The starting design is a nanobody (VHH) modelled against an Immunity protein 35 domain-containing protein from Agromyces, or possibly one domain of it. All structures and binding outcomes described here come from computation, not measurement.

Target: MLTLDEARAAFDRYAAREPLLIEGTLYVHRWYEDDSDYLPVWGAREFYVDDDHSYARWDQRVVFIDKRTGEVRLEFMPDHLDKIDAMTPVDERR

Starting design: DVQLVESGGGLVQPGGSLRLSCAASGFISRIAIMGWFRQAPGKEREFIGAINTESGSTYYAVSEKGRFTISRDNSKNTLYLQMNSLRPEDTAVYYCAAQNLEVPNIYSPELYNYWGQGTLVTVSS

Backbone model:
């Protein structure tokens, strides 16, 4: 099973390879998990930290990271609302 | 589960004001974003504004430029929409909505997991 740090590394490798559709500085605001996957909530640092509305995203994408394999999957968020509702935040300060 | 119940809709004259309420109950500790949408007959749901439930930061559709204010009463778990200078084109069913994630797309109704049943606002002389 991947640790959170291994999932962060997997996301970083994915982001280096794939153009994520953001303006601004790539930033992961929060991590969620269930039994199978990690879910990074990502966007622009300017949106999350600086409260700058002009840096919003307009796509409906999420990324799941398989806890067993480390596979990164780009998904359409509306198809997965029930799964996402059941996920829990990861305490990143522990 | 989360339940959202809007109230405060009704008939108001042009230039008038109205305050809508959205009471949230159930498993509300996971709600990251609460928002207001409206839908006029034959139109798609339109984003009005949203609030981050942790920080209190508010976001508004550009088209609502200063007429509408979103606020939240944490002690009552209630979201408010204050609407001023109402016009006939503001006539719509107004919806409260919520999502668990704080994705930076707060505008798309398809990303909101919980919805109220709506409250009708009619602006007419």
């Amino acid at each position: 099973m991947l640790t959170l740090d291994e999932a962060r590394a997997a996301f970083d490798r994915y982001a280096a390879r794939e153009p994520l559709l953001i303006e601004g500085t790539l930033y992961v605001h929060r991590w969620y998990e269930d039994d199978s996957d990690y879910l990074p909530v990502w966007g622009a640092r300017e949106f999350y930290v600086d409260d700058d509305h002009s840096y919003a995203r307009w796509d409906q994408r999420v990324v799941f990271i398989d806890k067993r394999t480390g596979e990164v999957r780009l998904e359409f968020m509306p198809d997965h609302l029930d799964k996402i509702d059941a996920m829990t935040p990861v305490d990143e300060r522990r | 589960d989360v339940q959202l119940v809007e109230s405060g809709g009704g008939l108001v004259q042009p230039g008038g004001s109205l305050r809508l309420s959205c009471a949230a109950s159930g498993f509300i500790s996971r709600i990251a974003i609460m928002g207001w949408f409206r839908q006029a007959p034959g139109k798609e749901r339109e984003f009005i504004g949203a609030i981050n439930t942790e920080s209190g930061s508010t976001y508004y559709a550009v088209s609502e430029k200063g007429r509408f204010t979103i606020s939240r009463d944490n002690s009552k778990n209630t979201l408010y929409l204050q609407m001023n200078s109402l016009r006939p084109e503001d006539t719509a069913v107004y919806y409260c909505a919520a999502q668990n994630l704080e994705v930076p797309n707060i505008y798309s109704p398809e990303l909101y997991n919980y919805w109220g049943q709506g409250t009708l606002v009619t602006v007419s002389s």

Residues are numbered sequentially along each chain, not by an antibody scheme. The binder sits mainly on its CDR3 loop: Leu101 rests on a hydrophobic patch formed by target Tyr32, Leu39, Val41 and Ile84, Pro104 lies against target Phe47, Tyr48 and Arg57, and Asn100, Asn113 and Tyr114 hydrogen-bond to target Asp85. From CDR2, Glu54 forms a salt bridge with target Arg30, while Ser57 and Tyr59 hydrogen-bond to target Asp51.

The first candidate, Y112M in CDR3, ranks lower than the starting design. Binder Tyr112 only grazes target Leu81, yet with methionine the binder cannot be placed confidently. So faint a contact does not explain the loss; the ring may support the loop itself.

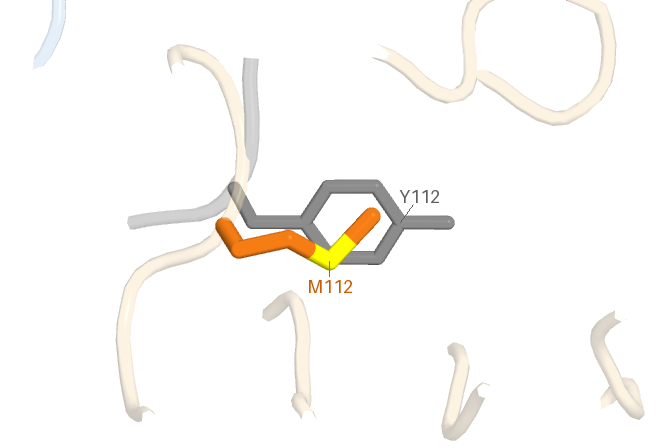
Y112M, with the old side chain gray and the new one orange; target residues, blue in other close-ups, are too distant to be drawn. Each close-up shows one of several predicted models, with close polar atoms joined by dashes; the text follows the consensus of the predictions, so the two can differ.

S57R in CDR2 is predicted to destabilize the complex. The small serine hydrogen-bonds to target Asp51. Arginine could in principle pair with that carboxylate, but no reliable pose emerges, suggesting that its length outweighs its complementary charge.

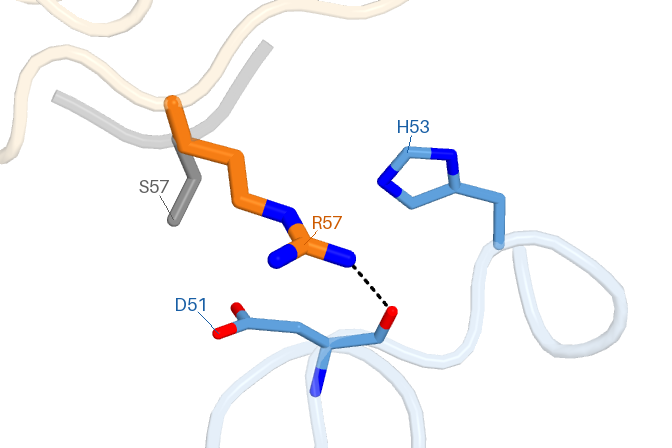
S57R beside target Asp51 and His53.

I106H in CDR3 leaves the ranking about the same. Isoleucine has no consistent target contact, whereas histidine leans on target Phe47. The added contact brings no evident benefit, and the starting design remains the best design so far.

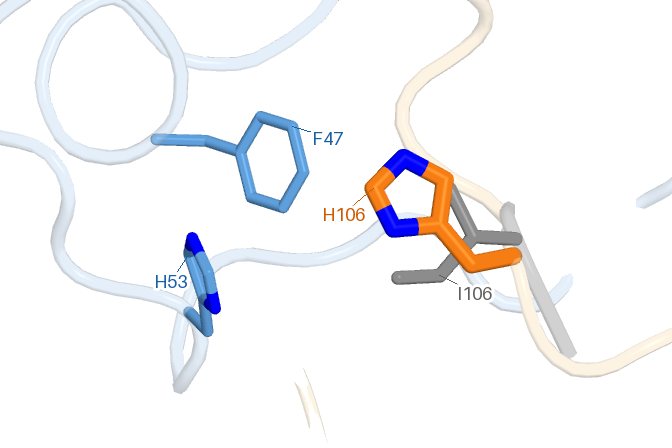
I106H with target Phe47 and His53.

N113Y gives a better predicted binder and is carried forward. Asparagine offers a hydrogen bond to target Asp85; tyrosine instead lies along the helical target residues Leu81, Asp82 and Asp85 and hydrogen-bonds to Asp82. A broad ring with a polar tip seems to suit this partly greasy, partly acidic surface, even though binder Pro104 loses its backbone hydrogen bond with target Arg57 in this model.

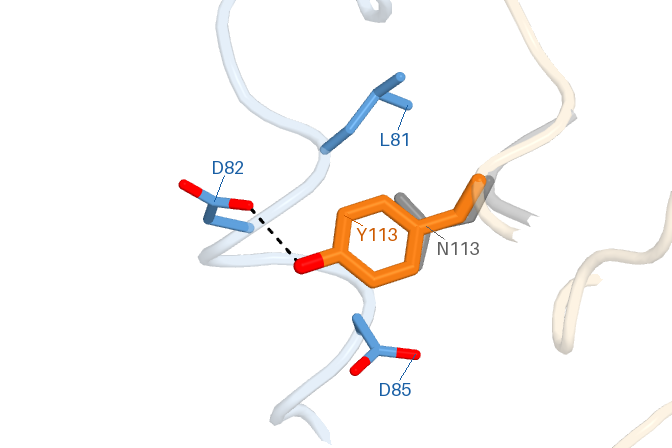
N113Y alongside target Leu81, Asp82 and Asp85.

Added to that design, E102P ranks far higher and is also kept. Glutamate hydrogen-bonds to target His29 and forms a salt bridge with target Arg30. Proline gives these up, nestling against target His29, Tyr32 and Val41 while retaining the backbone hydrogen bond to target Tyr48. Binder Glu110 also gains a hydrogen bond to target Gln60. The site appears to prefer compact nonpolar packing to charge pairing, and proline may stiffen the loop in a useful shape.

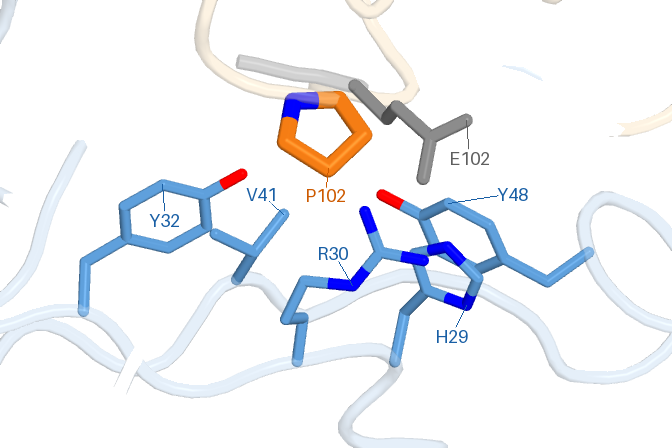
E102P among target His29, Arg30, Tyr32, Val41 and Tyr48.

Together, P104G and Y113Q make a far poorer predicted binder than the best design so far. Glycine makes backbone hydrogen bonds with target Tyr48 and Arg57 but lacks proline's packing against them and Phe47. Glutamine merely brushes target Met77 and Leu81, losing tyrosine's hold on the helix. Each replacement removes a ring from the interface, and either could be responsible.

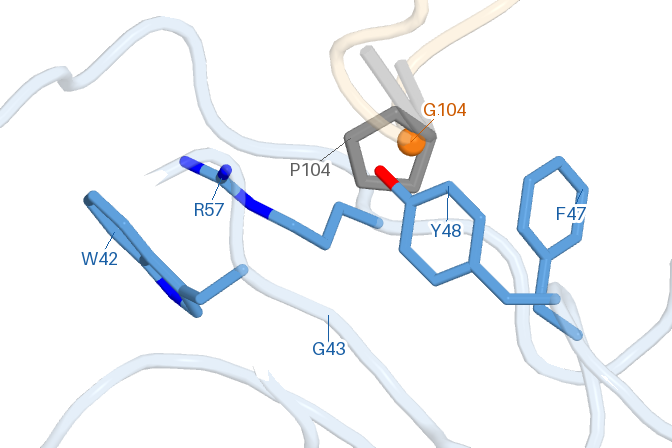
P104G with target Trp42, Gly43, Phe47, Tyr48 and Arg57.

The pair P102R and N105R ranks far lower. Binder Pro102 fits against target His29, Tyr32 and Val41, while binder Asn105 touches target Arg57 and hydrogen-bonds to the backbone of target Asp59. With long, positive side chains in both places, the binder finds no dependable pose.

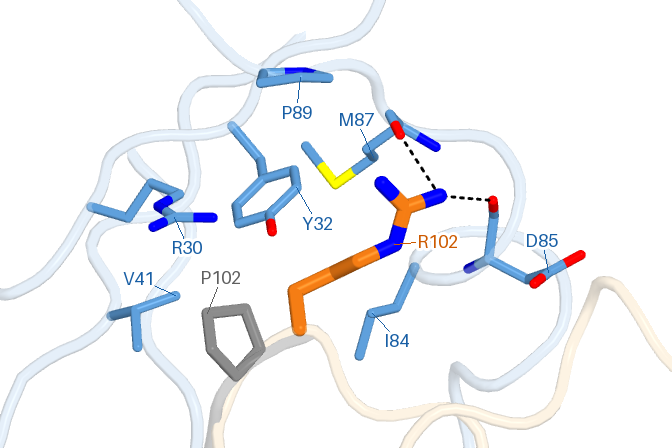
P102R with target Arg30, Tyr32, Val41, Ile84, Asp85, Met87 and Pro89.

N105K alone is predicted to destabilize the complex greatly. Asparagine's amide bonds to the target backbone at Asp59, whereas the lysine variant's placement is uncertain. A positive charge next to target Arg57 may be unwelcome, which would also fit the preceding arginine candidate.

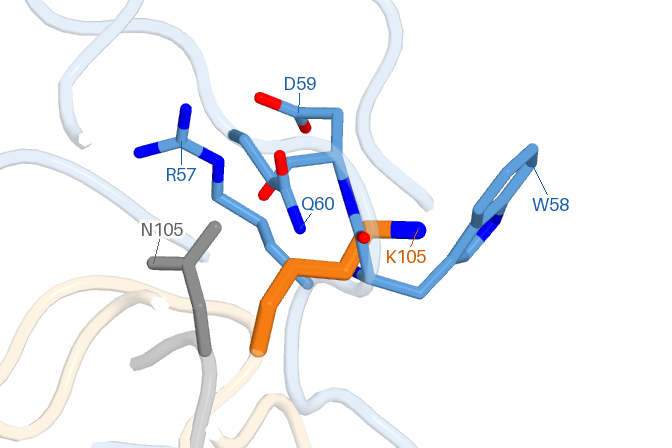
N105K, overlaid on the earlier design's pose, near target Arg57, Trp58, Asp59 and Gln60.

With Q99W, the design ranks far lower. Glutamine scarcely reaches target Met77 and Leu81; tryptophan presses against both and Ile84, and hydrogen-bonds to target Asp85. These richer contacts do not account for the result, though a bulky ring at the base of CDR3 might strain the loop.

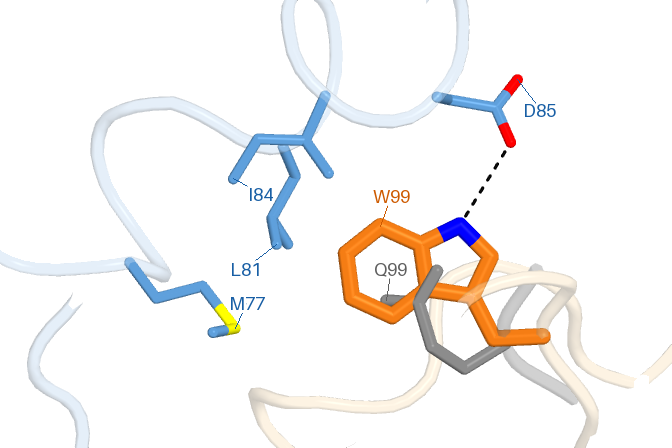
Q99W facing target Met77, Leu81, Ile84 and Asp85.

Combining P104Q with N105R yields a far poorer predicted binder. It removes both the proline lying on target Phe47 and Tyr48 and the amide bonded to the backbone of target Asp59, and no trustworthy pose results. Positive charge near target Arg57 is again a suspect, but the two effects cannot be separated.

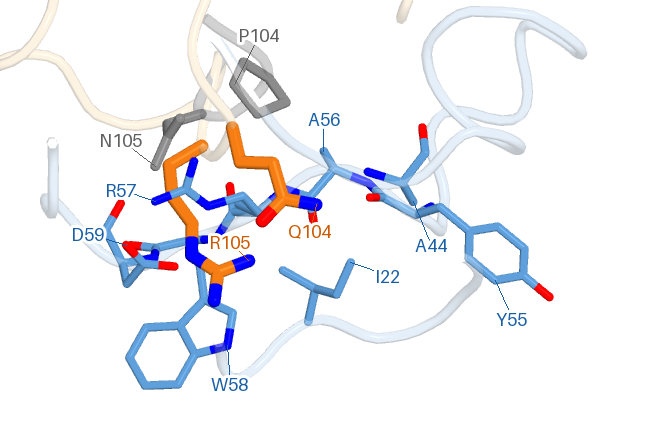
P104Q and N105R, overlaid on the earlier design's pose, with target Ile22, Ala44 and Tyr55 through Asp59.

P102R by itself ranks far lower. Proline's snug fit against target His29, Tyr32 and Val41 gives way to an uncertain binding mode. This replacement is therefore damaging even without N105R, probably because a long, flexible, charged side chain is ill matched to the site.

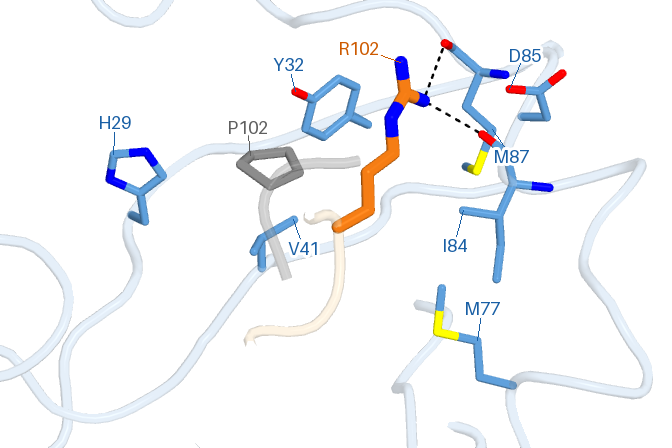
P102R with target His29, Tyr32, Val41, Met77, Ile84, Asp85 and Met87.

L111W is predicted to destabilize the complex severely. Leucine sits against target Gln60, Met77 and Pro78; tryptophan trades Pro78 for Val62. Although binder Asn105 and Tyr107 gain contacts, binder Pro102, Val103 and Pro104 lose theirs with target Val41, Met77 and Phe47, respectively. The larger ring seems to lever the middle of the loop out of place.

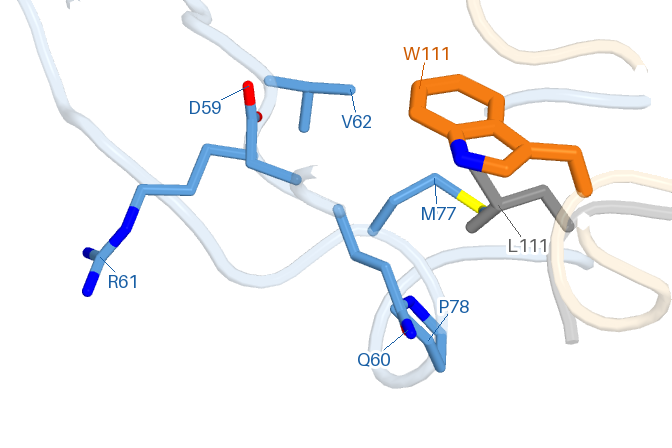
L111W with target Asp59 through Val62, Met77 and Pro78.

A candidate carrying L101V and Y107S ranks far lower. Binder Leu101 covers the hydrophobic patch around target Leu39, and binder Tyr107 rests on target Ala56 and hydrogen-bonds to target His53. With both shortened, the binder has no convincing placement. Lost reach is a plausible cause, at either position or both.

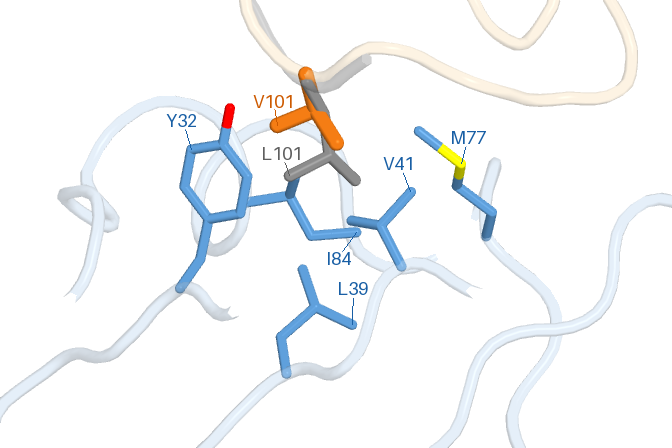
L101V amid target Tyr32, Leu39, Val41, Met77 and Ile84.

Y113F produces a far poorer predicted binder. Lacking the hydroxyl, the ring loses its hydrogen bond to target Asp82 and shifts toward target Met77 and Ile84, still touching Leu81 and Asp85. Binder Pro102 also parts from target Val41, and binder Glu110 loses its bond to target Gln60. This suggests that tyrosine's hydroxyl positions the ring, and that aromatic bulk alone is insufficient.

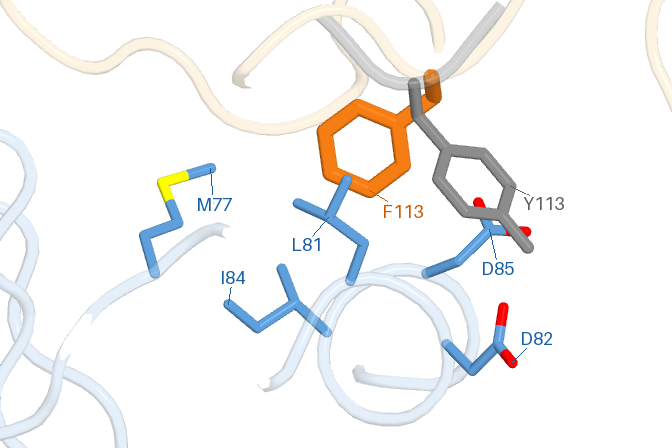
Y113F beside target Met77, Leu81, Asp82, Ile84 and Asp85.

N105Q with S108V is predicted to stabilize the complex greatly, and this candidate becomes the best design so far. Glutamine keeps asparagine's contact with target Arg57 and its hydrogen bond to the Asp59 backbone, and also reaches target Trp58. Where serine only skims target Gln60, valine packs against both Gln60 and Trp58. Fuller coverage of this target loop without added charge probably outweighs the loss of binder Glu110's hydrogen bond to Gln60, though neither replacement can be credited alone.

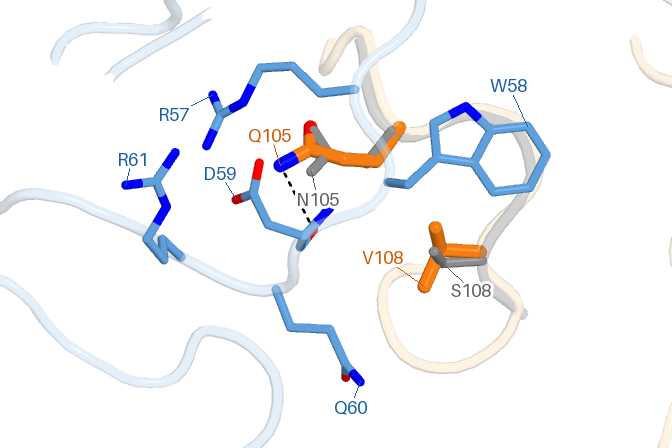
N105Q and S108V along target Arg57 through Arg61.

Made on that design, L101F with L111F ranks far lower. Binder Phe101 retains target Tyr32, Leu39 and Ile84 but misses Val41, and binder Phe111 swaps target Pro78 for Val62, as tryptophan does. Binder Val103, Gln105 and Val108 also lose packing. The rings may fit less well than branched leucines, although their separate shares are unknown.

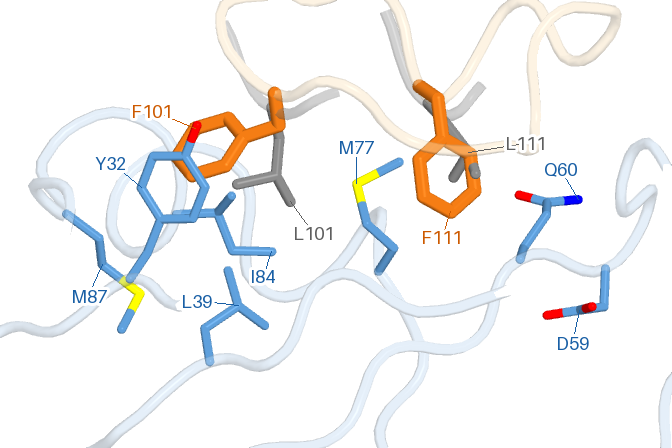
L101F and L111F with target Tyr32, Leu39, Asp59, Gln60, Met77, Ile84 and Met87.

The best design overall carries E102P, N105Q, S108V and N113Y. It ranks far higher than the start, and its interface is predicted with confidence.

Final design: DVQLVESGGGLVQPGGSLRLSCAASGFISRIAIMGWFRQAPGKEREFIGAINTESGSTYYAVSEKGRFTISRDNSKNTLYLQMNSLRPEDTAVYYCAAQNLPVPQIYVPELYYYWGQGTLVTVSS

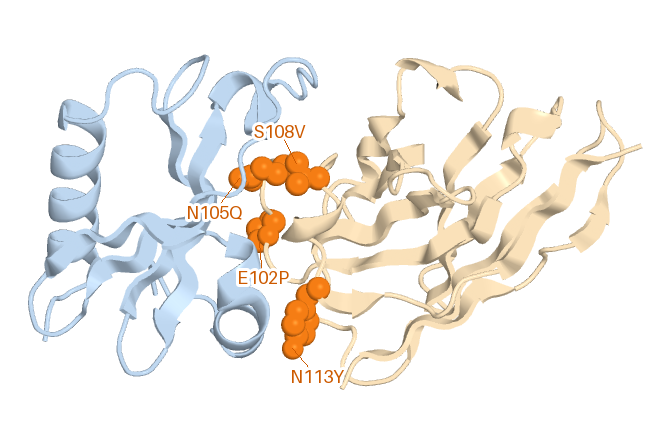
The final complex, with the target pale blue, the binder pale orange and the side chains that differ from the start as orange spheres.

Against this target, the predictions favor a CDR3 with compact nonpolar side chains: Leu101 on the target's hydrophobic patch, Pro102 against target His29, Tyr32 and Val41, and Leu111 against target Met77 and Pro78, probably with Pro104 on target Phe47 and Tyr48. They favor a neutral amide at binder position 105, best as glutamine paired with Val108 over target Trp58, and tyrosine at 113, with its hydroxyl reaching target Asp82. Binder Ser57, Gln99 and Tyr112 are better retained than replaced as tried here. The predictions argue against long, positive side chains at binder positions 57, 102 and 105, against tryptophan at 99 or 111, and against shrinking well-packed side chains in pairs. Extra contacts alone do not guarantee a better predicted binder.